Biochemist: What does the starting design look like against this acyl carrier protein from Betaproteobacteria?

Target: MTYEQFIEQIRNFIATRAKVQPQVIQADTPLIDSGYVDSLLLTELILFVEDLLGCNIDIDDFRISKFETIESIYQNYGHR

Starting nanobody: DVQLVESGGGVVQPGGSLRLSCVASGYTVRENLHGWYRQAPGKEREKVAHILYGGETNYADSAKGRFTISRDESKNTVYLQMNSLRPEDTAAYYCRAWIVDIIRSYWGQGTLVTVSS

Folding the sequences together gives this model.
Amino acid sequence: MTYEQFIEQIRNFIATRAKVQPQVIQADTPLIDSGYVDSLLLTELILFVEDLLGCNIDIDDFRISKFETIESIYQNYGHR
Amino acid sequence: DVQLVESGGGVVQPGGSLRLSCVASGYTVRENLHGWYRQAPGKEREKVAHILYGGETNYADSAKGRFTISRDESKNTVYLQMNSLRPEDTAAYYCRAWIVDIIRSYWGQGTLVTVSS
């Protein structure tokens, strides 16, 4: 999957569940710090990314930082 | 404390059906996320299905159309209905819970499914 396809998939997933317009979610938007992504949405996003990339994500405190932005998710998991 | 106890595994013939159960304690199934994973001998553990907070489900390609994940909040239990079983489905099956408040996951002990003619 291309970088652009990945960004769009994650953007739409977040925007739908956070009930915001997709354009407020950019590749460099700090997802947790902005308030768009709470613990529930983060957990659902982890499961969505696992399916999208076919990987197994084992989340702990320092692995949560890999979900800081959509860009960071792609950089850490997108080349699988 | 969080516990997940799987049951319902066994030996079935190809084309058969099984329903796996995962009884949860220490948390509420309704408010958290769940998945079923499997591990065949010599292979890596793979996700089979998950169910999200609002009830949205997702399936691995190998499971689509044959397996159904569901939950019964009154029994604090998650299910995997497996239909049209194939020898390739032979594996240990594991329930996983994601506890949203603390962003952690927990695993059950596993239940063995053998599909053999």

Structural biologist: Every structure and effect here is computed, and none is measured. Numbering runs sequentially along each chain. The nanobody's Leu33, Trp98, Val100 and Ile103 cover a helical stretch of the target, from Ser39 to Leu47. Nearby, its Lys47, Arg96 and Glu56 form salt bridges with the target's Glu50, Asp51 and Arg17.

Biochemist: What about valine in place of Ile103 and tyrosine in place of Arg104, in CDR3?

Structural biologist: Predicted affinity rises. Val103 keeps the contact with target Ser39 and adds Leu42. Arg104 had no steady partner, whereas tyrosine lies against target Ile59 and hydrogen-bonds to Asp60. Either substitution could be responsible. This candidate becomes the parent, the best design so far and the base for further changes.

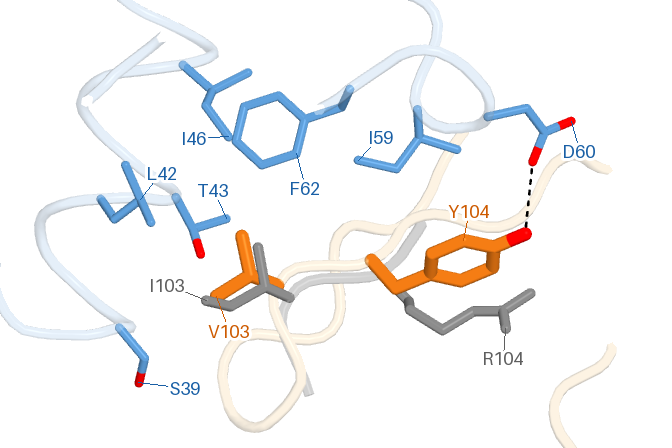
Valine in place of Ile103 and tyrosine in place of Arg104 near target Ser39, Leu42, Ile59 and Asp60, with old side chains gray, new ones orange and target residues blue. Only one of the repeated predictions is pictured each time, with dashes for its possible hydrogen bonds; the text follows the consensus of the predictions, so the two can differ.

Biochemist: And valine in place of Trp98, in CDR3?

Structural biologist: That is predicted to boost binding greatly, and it carries forward. Valine retains tryptophan's contacts with target Thr43, Leu47 and Ile59, giving up Ile46. Some hydrogen bonds elsewhere disappear, but Val103 now reaches target Thr43. Less bulk may let the loop settle better.

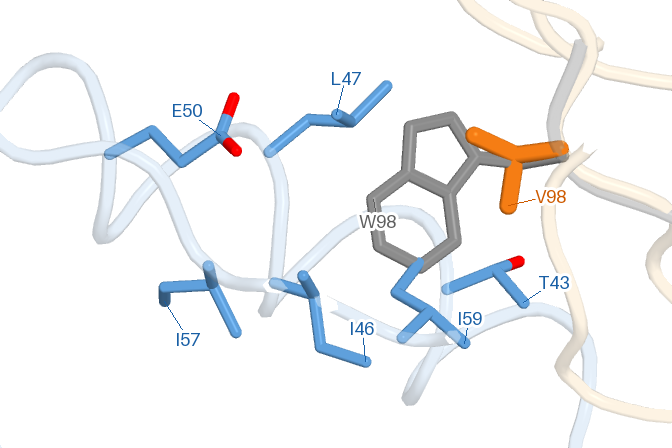
Valine in place of Trp98, with target Thr43, Ile46, Leu47 and Ile59.

Biochemist: Phenylalanine in place of Leu33, in CDR1?

Structural biologist: Predicted affinity falls sharply, and no reliable binding arrangement emerges. Leucine nestles against target Thr43, Glu44 and Leu47, where a rigid ring may not fit.

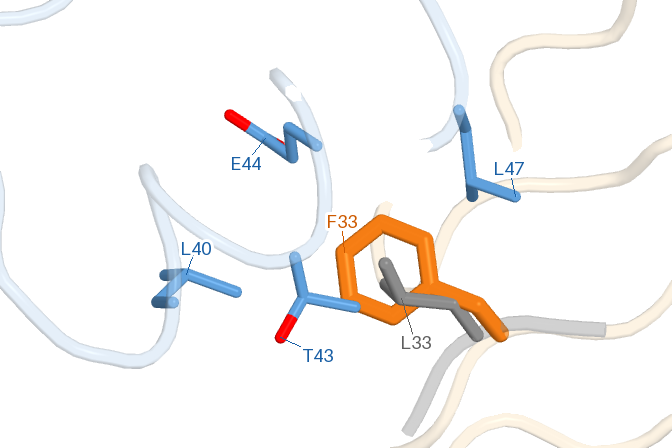
Phenylalanine in place of Leu33, with target Thr43, Glu44 and Leu47.

Biochemist: What does serine in place of Tyr53 do in CDR2?

Structural biologist: Predicted affinity holds about level, so the parent stays. Tyrosine rests on target Leu40, and its backbone hydrogen-bonds to Glu44. Serine only grazes them, suggesting that the ring is dispensable.

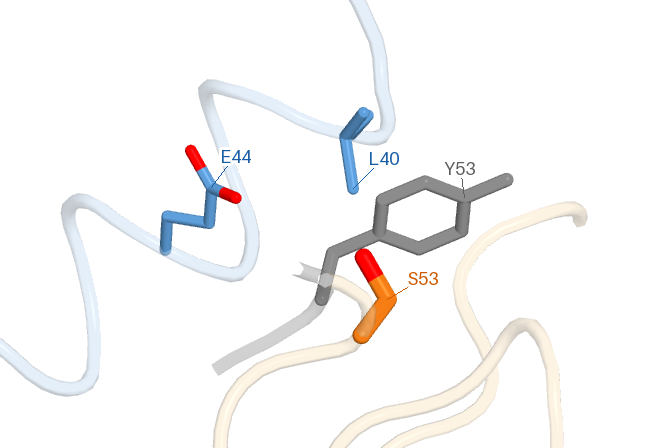
Serine in place of Tyr53, with target Leu40 and Glu44.

Biochemist: Next door, isoleucine in place of Gly54?

Structural biologist: Predicted binding is essentially unchanged, and glycine remains. It merely brushes target Glu44, and isoleucine finds no lasting partner, so the added hydrophobic surface apparently goes unused.

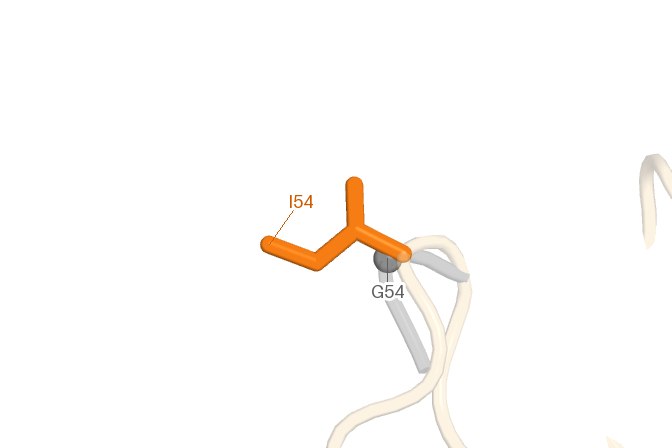
Isoleucine in place of Gly54, with no target residue near enough to draw.

Biochemist: Lysine in place of Leu33, together with phenylalanine in place of Val98?

Structural biologist: The pair is predicted to diminish binding severely, leaving the complex uncertain. Both original residues touch target Thr43 and Leu47. Charge or bulk could disturb that patch, but the effects cannot be separated.

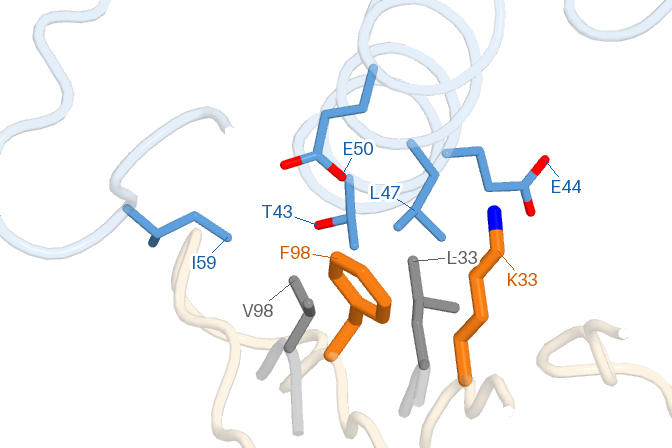
Lysine in place of Leu33 and phenylalanine in place of Val98, with target Thr43, Glu44, Leu47 and Ile59.

Biochemist: How about serine in place of Val103?

Structural biologist: Predicted affinity falls steeply, with no dependable placement on the target. Valine sits among target Ser39, Leu42, Thr43 and Phe62, and small, polar serine probably cannot fill that partly hydrophobic space.

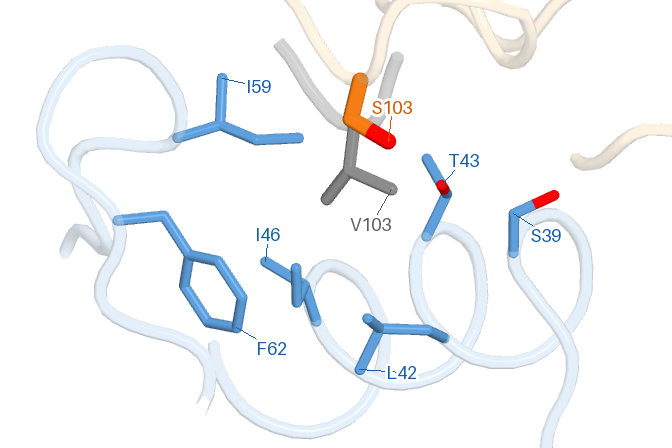
Serine in place of Val103, with target Ser39, Leu42, Thr43 and Phe62.

Biochemist: Asparagine in place of both Val98 and Val100?

Structural biologist: This is predicted to diminish binding greatly, and the docking becomes uncertain. Val98 covers target Thr43, Leu47 and Ile59, while Val100 touches Leu40 and makes a backbone hydrogen bond to Ser39. Polar amides may suit these surfaces poorly, though either substitution could dominate.

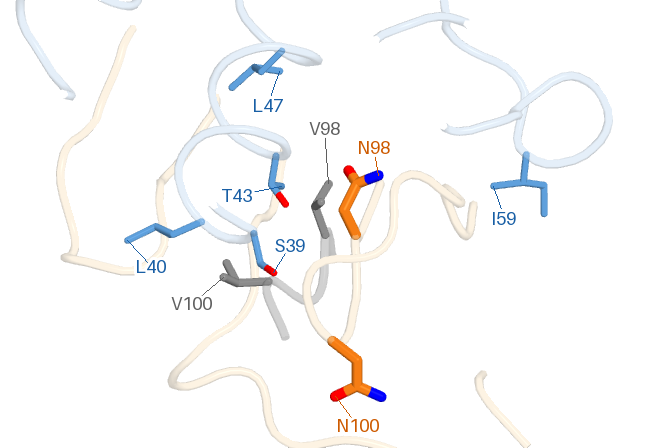
Asparagine in place of Val98 and Val100, with target Ser39, Leu40, Thr43, Leu47 and Ile59.

Biochemist: Arginine in place of Leu33, with leucine in place of Val100?

Structural biologist: Predicted affinity falls a long way, and no trustworthy complex results. Arginine might crowd target Thr43 and Leu47, or leucine might unsettle the loop beside target Ser39 and Leu40.

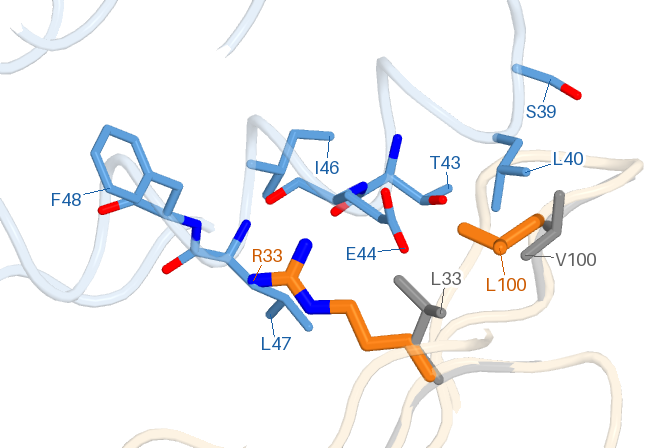
Arginine in place of Leu33 and leucine in place of Val100, overlaid on the parent's pose, with target Ser39, Leu40, Thr43 and Leu47.

Biochemist: And threonine in place of Leu33?

Structural biologist: It is predicted to diminish binding sharply, without a credible binding mode. Threonine is shorter and branches near the backbone, so it may miss leucine's fit against target Thr43, Glu44 and Leu47.

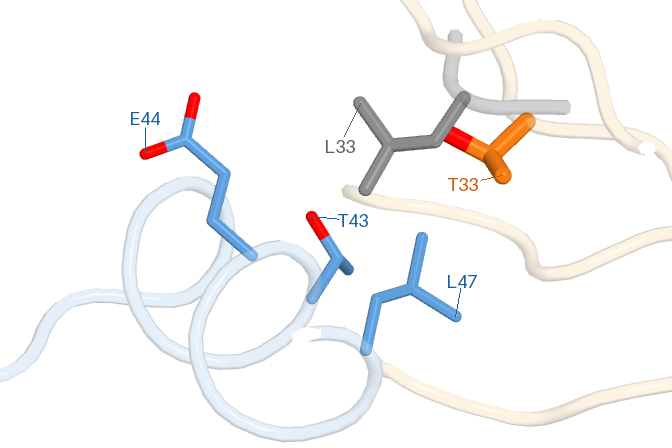
Threonine in place of Leu33, with target Thr43, Glu44 and Leu47.

Biochemist: In CDR3, what about lysine in place of Ser105?

Structural biologist: Predicted affinity falls heavily, and the nanobody's position is unresolved. Serine touches target Ile59. Despite acidic residues nearby, a charge may be unwelcome against that hydrophobic side chain.

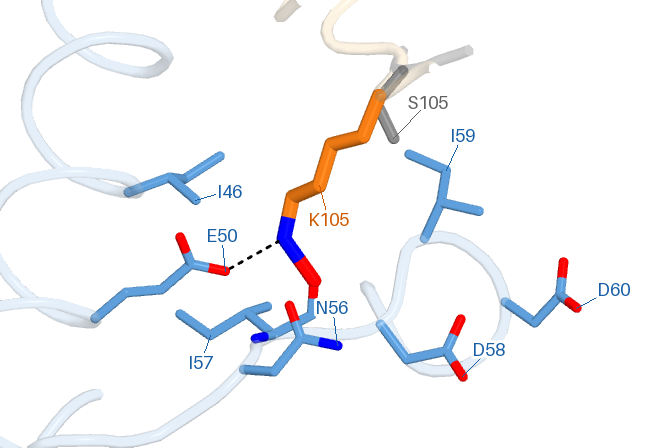
Lysine in place of Ser105, with target Ile46, Glu50, Asp58, Ile59 and Asp60.

Biochemist: And tryptophan in place of Ser105?

Structural biologist: Predicted affinity rises, making this the new parent. Tryptophan extends beyond target Ile59 to Ile46, Ile57 and Phe62, and hydrogen-bonds to the Ile57 backbone. Covering this hydrophobic cluster seems to outweigh the loss of hydrogen bonds from the nanobody's Tyr37 and Lys47.

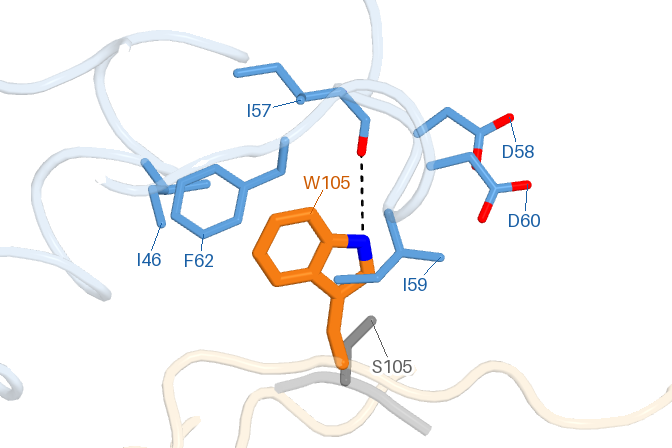
Tryptophan in place of Ser105, with target Ile46, Ile57, Ile59 and Phe62.

Biochemist: Tyrosine in place of Arg96, plus glutamine in place of Tyr104, both in CDR3?

Structural biologist: Together they are predicted to diminish binding drastically, with no convincing complex. Arg96 pairs with target Glu50, and Tyr104 leans on target Ile59. Losing the salt bridge is a plausible cause, but it is not isolated.

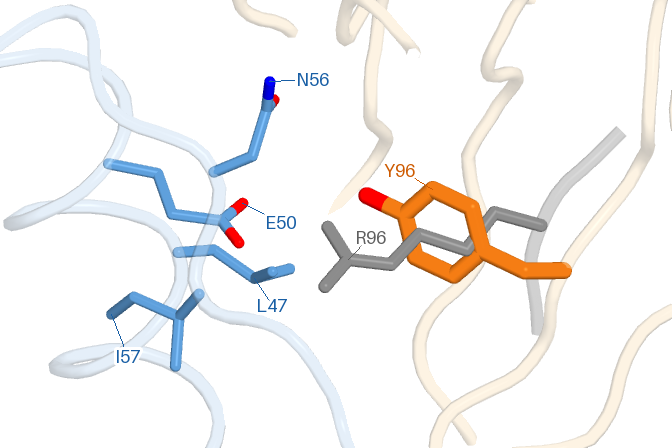
Tyrosine in place of Arg96, with target Leu47, Glu50 and Asn56.

Biochemist: Tyrosine in place of Val103?

Structural biologist: Predicted affinity falls markedly. The ring keeps target Ser39, Leu42 and Phe62 and trades Thr43 for Ile64, while Val100 loses its backbone hydrogen bond to target Ser39. The bulk may push the loop out of position.

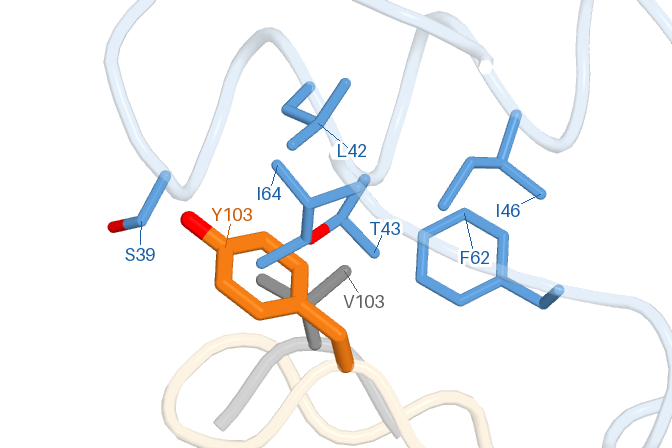
Tyrosine in place of Val103, with target Ser39, Leu42, Phe62 and Ile64.

Biochemist: Histidine in place of Leu52, in CDR2?

Structural biologist: That is predicted to diminish binding. Histidine keeps leucine's contact with target Glu44 and adds a hydrogen bond to it. However, Leu33 loses touch with target Glu44 and Leu47, and Glu56 loses its salt bridge to target Arg17, which probably costs more.

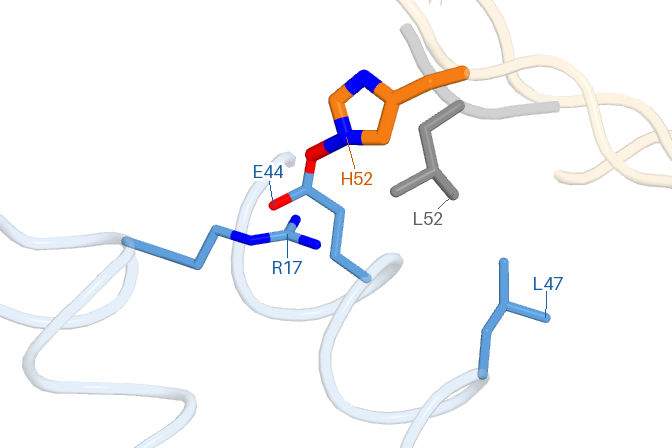
Histidine in place of Leu52, with target Arg17, Glu44 and Leu47.

Biochemist: Asparagine in place of Leu33, with glutamate in place of Tyr104?

Structural biologist: Predicted affinity barely moves, and the parent stands. Asparagine gives up target Glu44 but keeps Leu47 and hydrogen-bonds to Thr43, while glutamate still touches target Ile59. Asparagine's leucine-like shape may explain the tolerance, though the substitutions could offset each other.

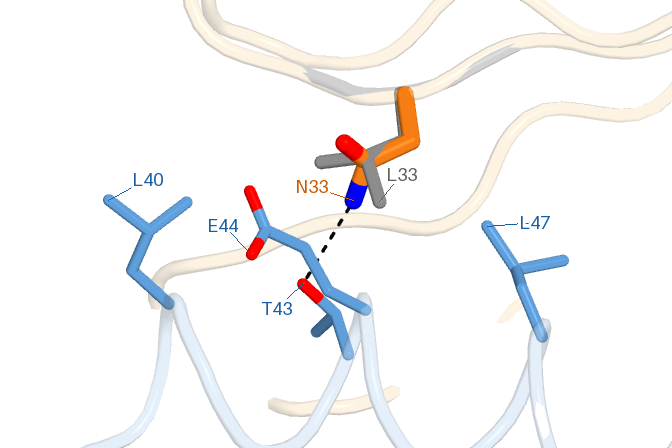
Asparagine in place of Leu33, with target Thr43, Glu44 and Leu47.

Biochemist: Which design comes out best overall?

Structural biologist: The one carrying Val98, Val103, Tyr104 and Trp105. Its predicted affinity is far above the starting design's, and its interface is modelled with confidence.

Final nanobody: DVQLVESGGGVVQPGGSLRLSCVASGYTVRENLHGWYRQAPGKEREKVAHILYGGETNYADSAKGRFTISRDESKNTVYLQMNSLRPEDTAAYYCRAVIVDIVYWYWGQGTLVTVSS

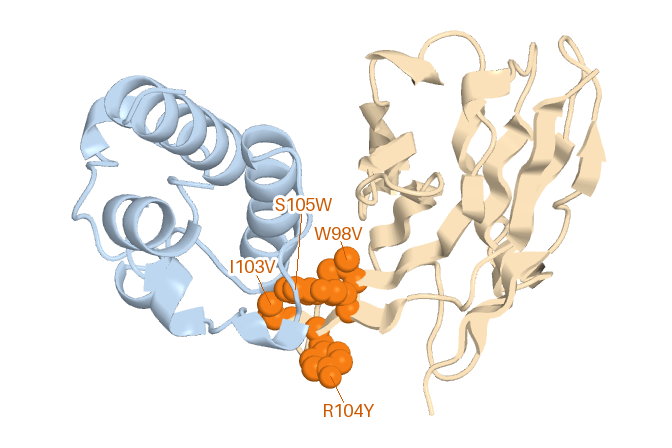
The whole final complex, with the target pale blue, the nanobody pale orange and side chains that differ from the start as orange spheres.

Biochemist: So what does this target want from a binder?

Structural biologist: The predictions favor compact hydrophobic side chains along the target's Ser39 to Leu47 stretch: valine at nanobody positions 98 and 103, with Val100 and Leu33 retained. They favor tryptophan at 105, against target Ile46, Ile57, Ile59 and Phe62. The best design also keeps Leu52, and salt bridges from Arg96, Lys47 and Glu56 to target Glu50, Asp51 and Arg17, respectively. Nanobody positions 53, 54 and possibly 104 look more forgiving.

They argue against tryptophan at 98, serine or tyrosine at 103, phenylalanine or threonine at 33, lysine at 105, and histidine at 52, whose new hydrogen bond comes at the expense of neighboring contacts.